Engineer: The target is adenine phosphoribosyltransferase from Micrococcaceae, possibly a single domain of it: MITFPSDADSIAYARSLIRTIADYPKPGVQFRDITPLLADGQAMQTVAEALISQANSEFDVVAGVEARGFIFAGAAAAVCGRGMVPIRKQGKLPMPAHRLAYDKEYGHDALEVSPELEAGMRVLLIDDILATGGTLKAGAELMRLAGAELASIGVVMELQGLGGRTVVQETKALFSL

The starting design is a 63-residue minibinder: GLTPEQKRYRRILDDFVDEVARYGEFDDESEEYAEELLDYIDKNPGVFSEETVDYLKKLLGKN

How does it sit?

Analyst: Every structure and outcome here is a computed prediction, with no measurement behind it. The binder's first helix supplies most of the interface. Its D14 and D18 hydrogen-bond to target T132, its R22 forms salt bridges with target D127 and D128, and its V20 and Y23 rest against target P25 and R68, respectively. From the third helix, binder Y55 meets target V29 and L162.

Engineer: Is D18G in the binder expected to increase affinity?

Analyst: Yes, an increase is expected, and this mutant becomes the running best. Glycine gives up the hydrogen bonds to target T132, while binder D15 gains a salt bridge with target K89. The benefit may come from the helix settling differently.

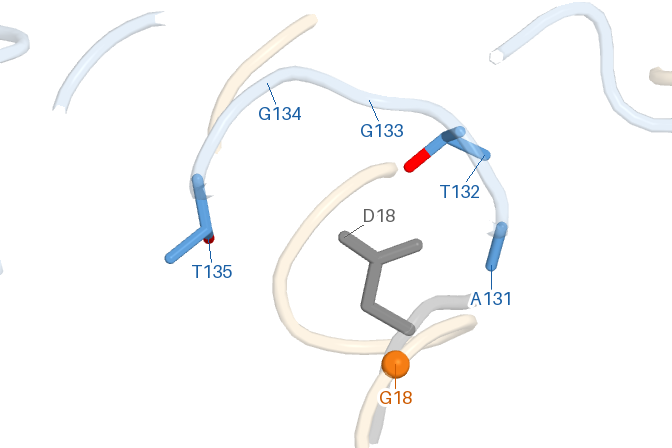
D18G beside target A131 to T135, with the old side chain gray, the new residue orange and target residues blue. In every panel, a dashed line is a polar contact in that particular model; the text follows the consensus of the predictions, so the two can differ.

Engineer: Could V20W weaken the interaction?

Analyst: Yes, it is predicted to weaken it greatly. Valine touches target P25, and tryptophan also reaches target V29, Q30 and F31. The large ring may fit poorly against that loop, but the contacts alone don't explain the loss.

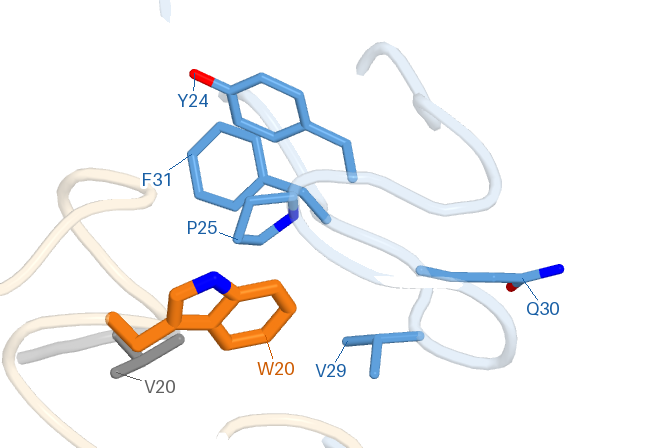
V20W with target P25, V29, Q30 and F31.

Engineer: Assess whether R8M, R11Q and F26R together damage binding.

Analyst: They do; predicted binding suffers. Binder position 11 loses its hydrogen bond to target T135, and the new loop arginine puts a positive charge near target K26. Either could hurt, and R8M may contribute too.

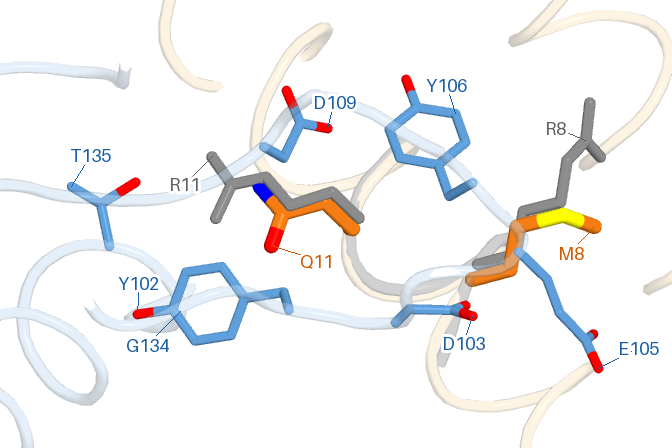
R11Q and R8M with target Y102, D103, Y106, D109 and T135.

Engineer: Predict the effect of D15Q on complex formation.

Analyst: It is predicted to be essentially unaffected. This first-helix residue trades a salt bridge with target K89 for a hydrogen bond to target D109, which also pairs with binder R11. The exchanges may roughly cancel.

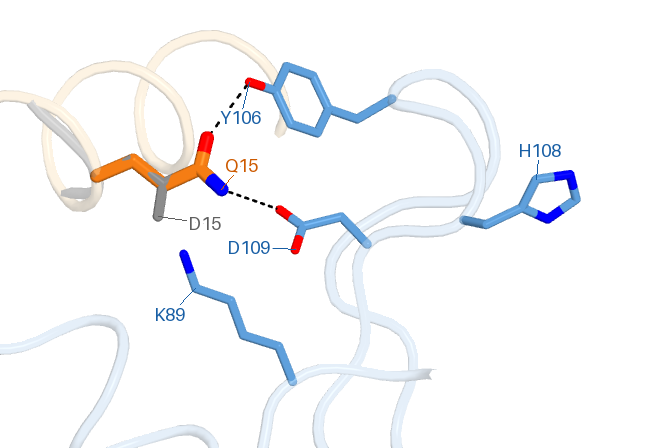
D15Q with target K89, Y106, H108 and D109.

Engineer: What's the binding outcome of R22K?

Analyst: No meaningful shift is predicted, so arginine stays. Lysine keeps the salt bridges with target D127 and D128, and its backbone still bonds to target R68. Either positive side chain seems to suit that acidic pair.

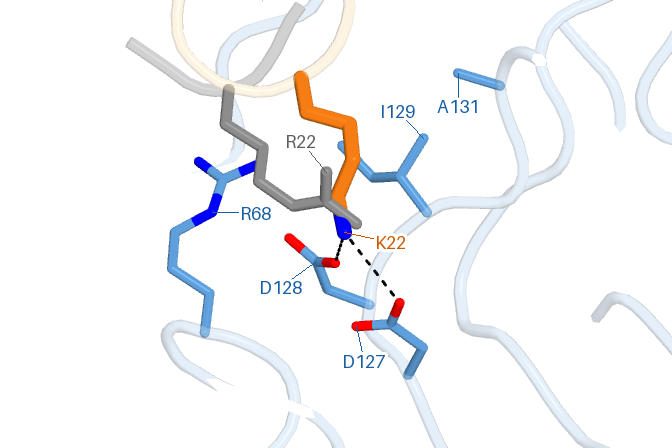
R22K with target R68, D127, D128 and I129.

Engineer: Are Y9W and I12S expected to increase affinity?

Analyst: Yes, an increase is expected, and both join D18G in the running best. Position 9 has no stable target contact before or after, and the serine only grazes target D109. Nearby, binder K7 gains contact with target Y102, binder R10 with target V167, and binder R11 with the backbone of target D109. The effect looks indirect and can't be assigned to either substitution.

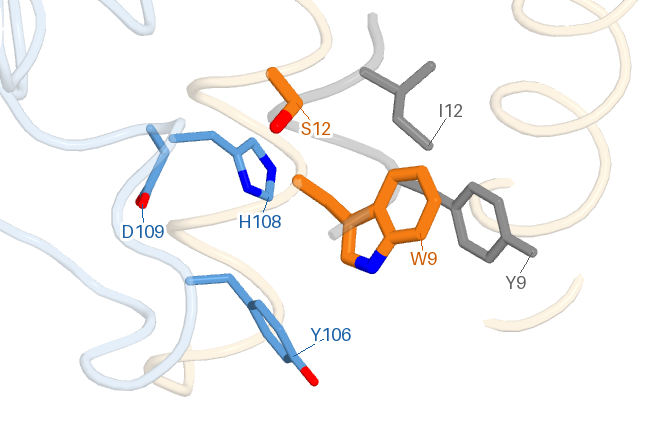
I12S and Y9W with target Y106, H108 and D109.

Engineer: Could Y23H weaken the interaction?

Analyst: Yes, weaker binding is predicted. Tyrosine lies against target R68, whereas histidine only brushes target R68 and F31, and the binder shifts. The larger ring probably supports this end of the first helix better.

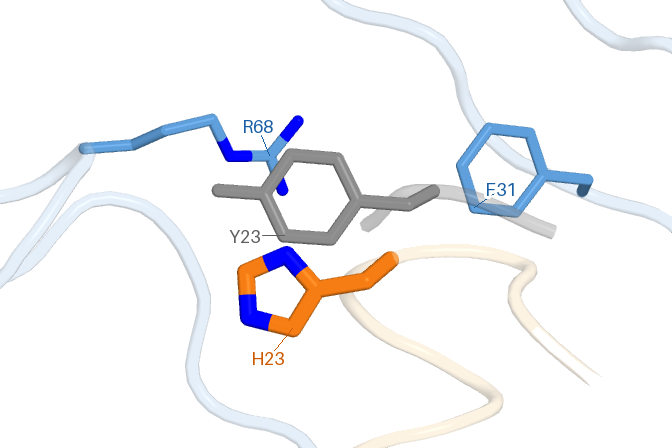
Y23H with target F31 and R68.

Engineer: Assess whether K7E, D14F and E51D damage binding.

Analyst: They do; modelled binding suffers badly. Binder D14 hydrogen-bonds to the backbone of target T132, G133 and T135, a network that a phenylalanine side chain cannot reproduce. That is a plausible cause, but the pose also shifts, binder position 7 loses target Y102, and binder position 51 loses target G163.

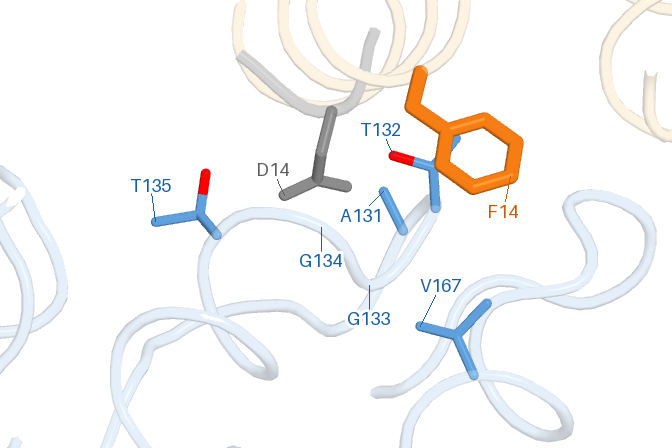
D14F with target T132, G133, G134, T135 and V167.

Engineer: Predict the effect of G24I on complex formation.

Analyst: It is predicted to be strongly disfavoured. This binder loop glycine lightly touches target Y24, P25 and F31, and the mutant cannot be placed reliably. Isoleucine may lack room, or it may resist a backbone turn that glycine allows.

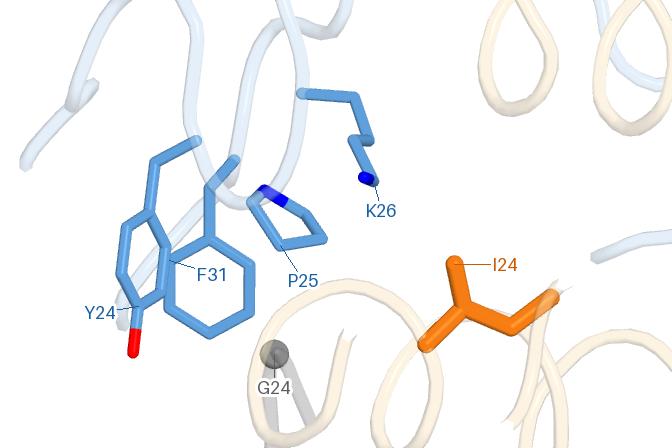
G24I laid onto the earlier design's pose, with target Y24, P25, K26 and F31.

Engineer: What's the binding outcome of L13Q with E51K?

Analyst: A large predicted reduction. Glutamine loses leucine's light touch on target T132. In the third helix, lysine reverses the charge, bonds to the backbone of target Q160 and leaves target G163. Contacts made by binder K7, R10 and R11 also disappear, and the blame can't be divided between the substitutions.

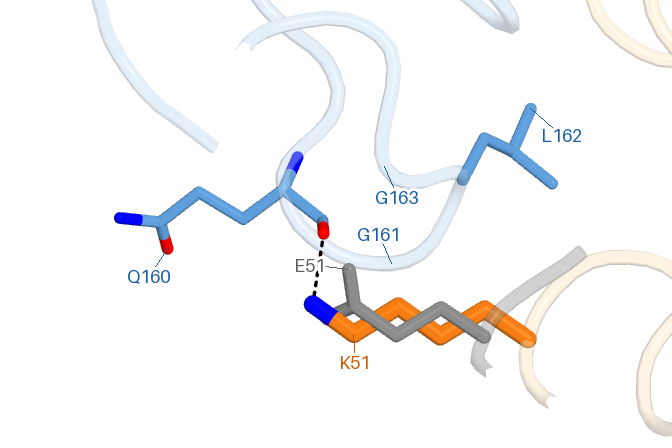
E51K with target Q160, G161, L162 and G163.

Engineer: Is R8F expected to increase affinity?

Analyst: No; no real change is expected. Both side chains lie against target D103 and D109, which suggests that arginine's charge adds little here despite its acidic neighbours.

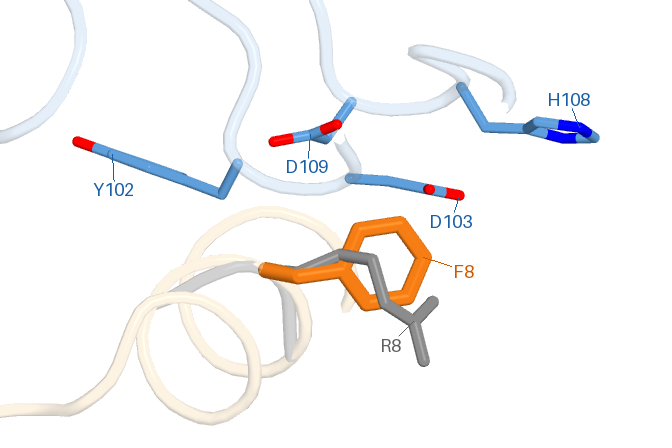
R8F with target Y102, D103, H108 and D109.

Engineer: Could S12P, V20L and G24Y weaken the interaction?

Analyst: Yes, severe weakening is predicted, with no dependable bound arrangement. Proline may disrupt the first helix, while the other substitutions add bulk near target P25. That would fit the earlier losses at binder positions 20 and 24, though no cause is isolated.

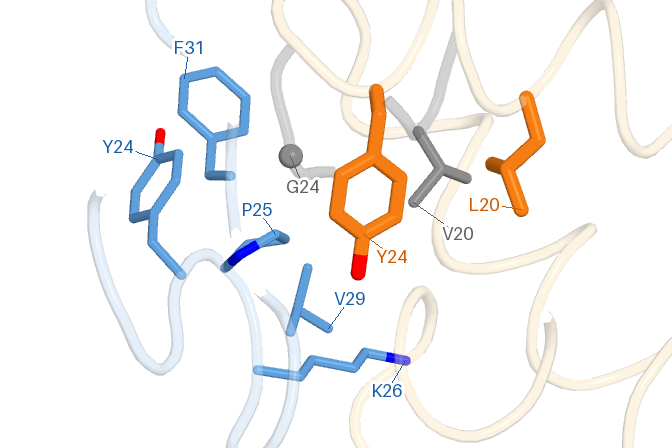
G24Y and V20L laid onto the earlier design's pose, with target Y24, P25, V29 and F31.

Engineer: Assess whether L13W and E51I damage binding.

Analyst: They do; computed binding suffers. Tryptophan makes fuller contact with target T132, but isoleucine loses target G161. Binder K7, R10 and R11 again lose contacts, so the pair may unsettle the first helix.

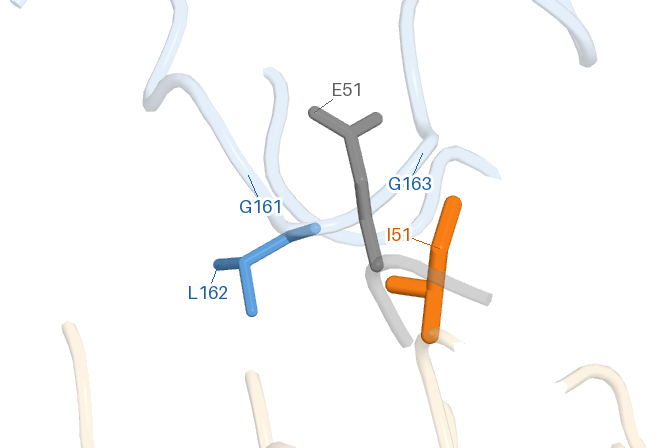
E51I with target G161, L162 and G163.

Engineer: Predict the effect of R11N with K58T on complex formation.

Analyst: It is predicted to stay about the same, so the running best stands. Asparagine gives up arginine's hydrogen bonds to target D109 and T135 and leans on target Y102. In the third helix, threonine settles against target G28, on a loop that lysine only skims. Gains and losses may balance.

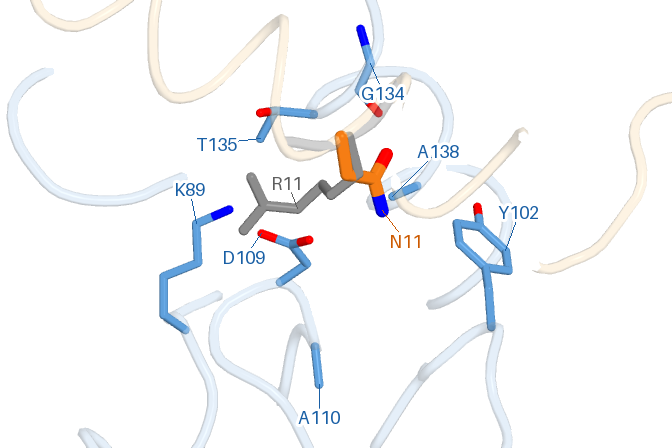
R11N with target Y102, D109 and T135.

Engineer: What's the binding outcome of D14H with Y55Q?

Analyst: A large predicted reduction, leaving the binder's placement uncertain. The mutant removes both the carboxylate that bonds to target T132, G133 and T135 and the ring that covers target V29 and L162. Either loss could be responsible.

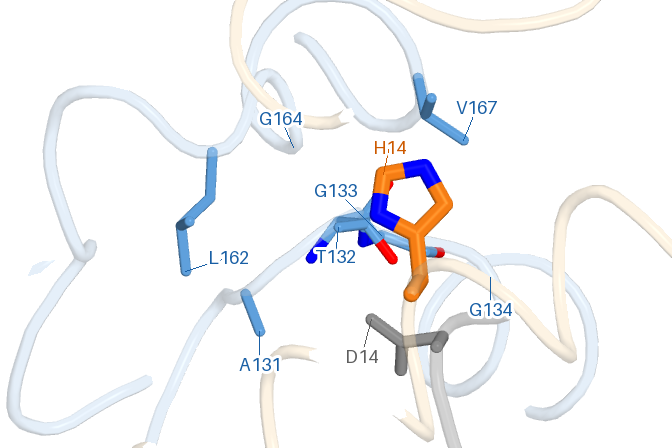
D14H laid onto the earlier design's pose, with target T132, G133, G134 and V167.

Engineer: Are R11N, G18D and K58T together expected to increase affinity?

Analyst: Yes, an increase is expected, and this mutant becomes the running best. The restored aspartate hydrogen-bonds to target T132 again, and the threonine meets target G28. The asparagine touches target Y102 and K104 and bonds to the backbone of target D103, while binder W9 and S12 engage target E105.

R11N with K58T is neutral without G18D, so the aspartate appears to make the difference here. Yet removing it helps the starting design, which suggests that its value depends on the surrounding substitutions.

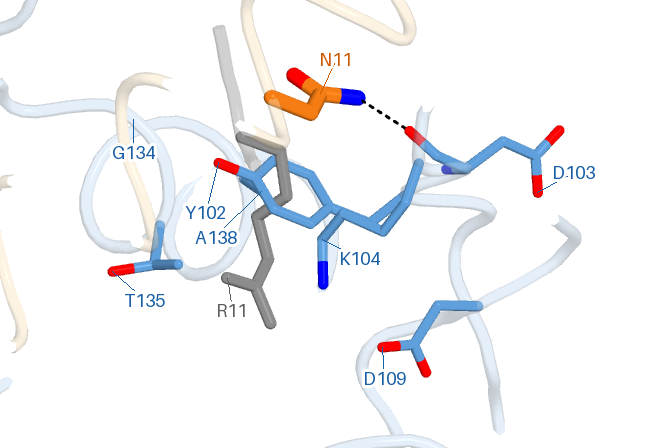
R11N with target Y102, D103, K104 and D109.

Engineer: Could S12V, R22K and E51R weaken the interaction?

Analyst: Yes, they are predicted to weaken it. Valine loses serine's hydrogen bond to the backbone of target E105, and binder R8, W9 and N11 lose contacts along that loop. Lysine keeps the salt bridges, as in the earlier neutral mutant. Suspicion therefore falls more on S12V or on E51R, which reverses a charge beside target G161 to G163.

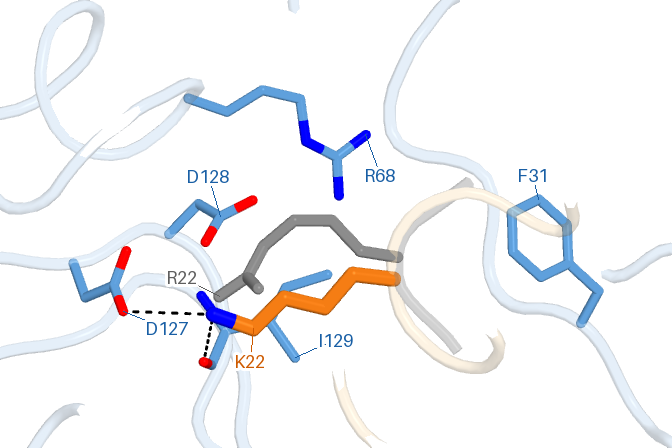
R22K with target R68, D127, D128 and I129.

Engineer: Assess whether R8K and A21P damage binding.

Analyst: They do; predicted binding suffers greatly. Lysine preserves arginine's contacts with target D103, K104 and E105. Proline presses against target L159, which alanine only grazes, and neighbouring binder R22 loses some contact with target D128. Proline distorting the first helix is the likelier explanation, though it isn't isolated.

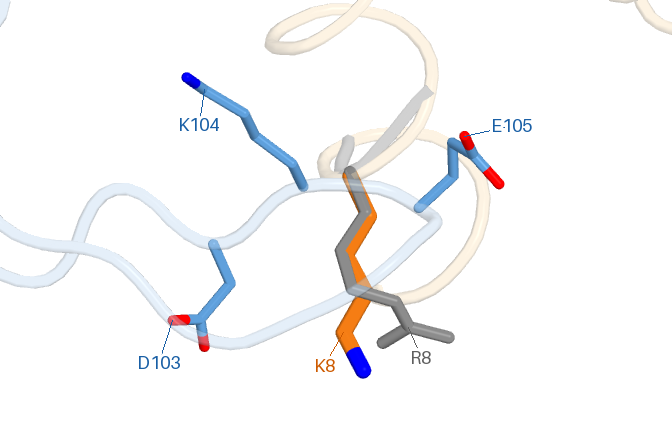
R8K with target D103, K104 and E105.

Engineer: Which design is best overall?

Analyst: The one carrying Y9W, R11N, I12S and K58T, with its original D18 restored. Its modelled interface is confident, and it is predicted to bind far better than the start.

Its sequence is: GLTPEQKRWRNSLDDFVDEVARYGEFDDESEEYAEELLDYIDKNPGVFSEETVDYLKTLLGKN

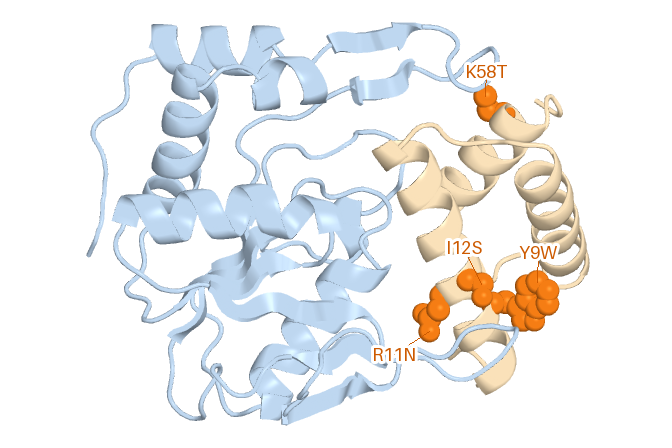
The whole final complex, with the target pale blue, the binder pale orange and side chains that differ from the start as orange spheres.

Engineer: What does this target want from a binder?

Analyst: The predictions favour an intact first helix with aspartate at binder position 14 facing target T132 to G134, arginine or lysine at 22 for target D127 and D128, and tyrosine at 23 against target R68. They favour binder W9, N11 and S12 as a group along the target loop from Y102 to E105, and in that setting binder D18 bonding to target T132. The best design also has its E51 and Y55 against target L162, although neither is varied alone. Binder positions 8 and 15 look more tolerant, accepting phenylalanine and glutamine, respectively, in earlier designs.

Near target P25, the predictions favour small binder residues, with valine at 20 and glycine at 24. They argue against adding bulk there and, on the less direct evidence of combined substitutions, against rings at binder position 14, replacing binder E51, or putting proline in the first helix.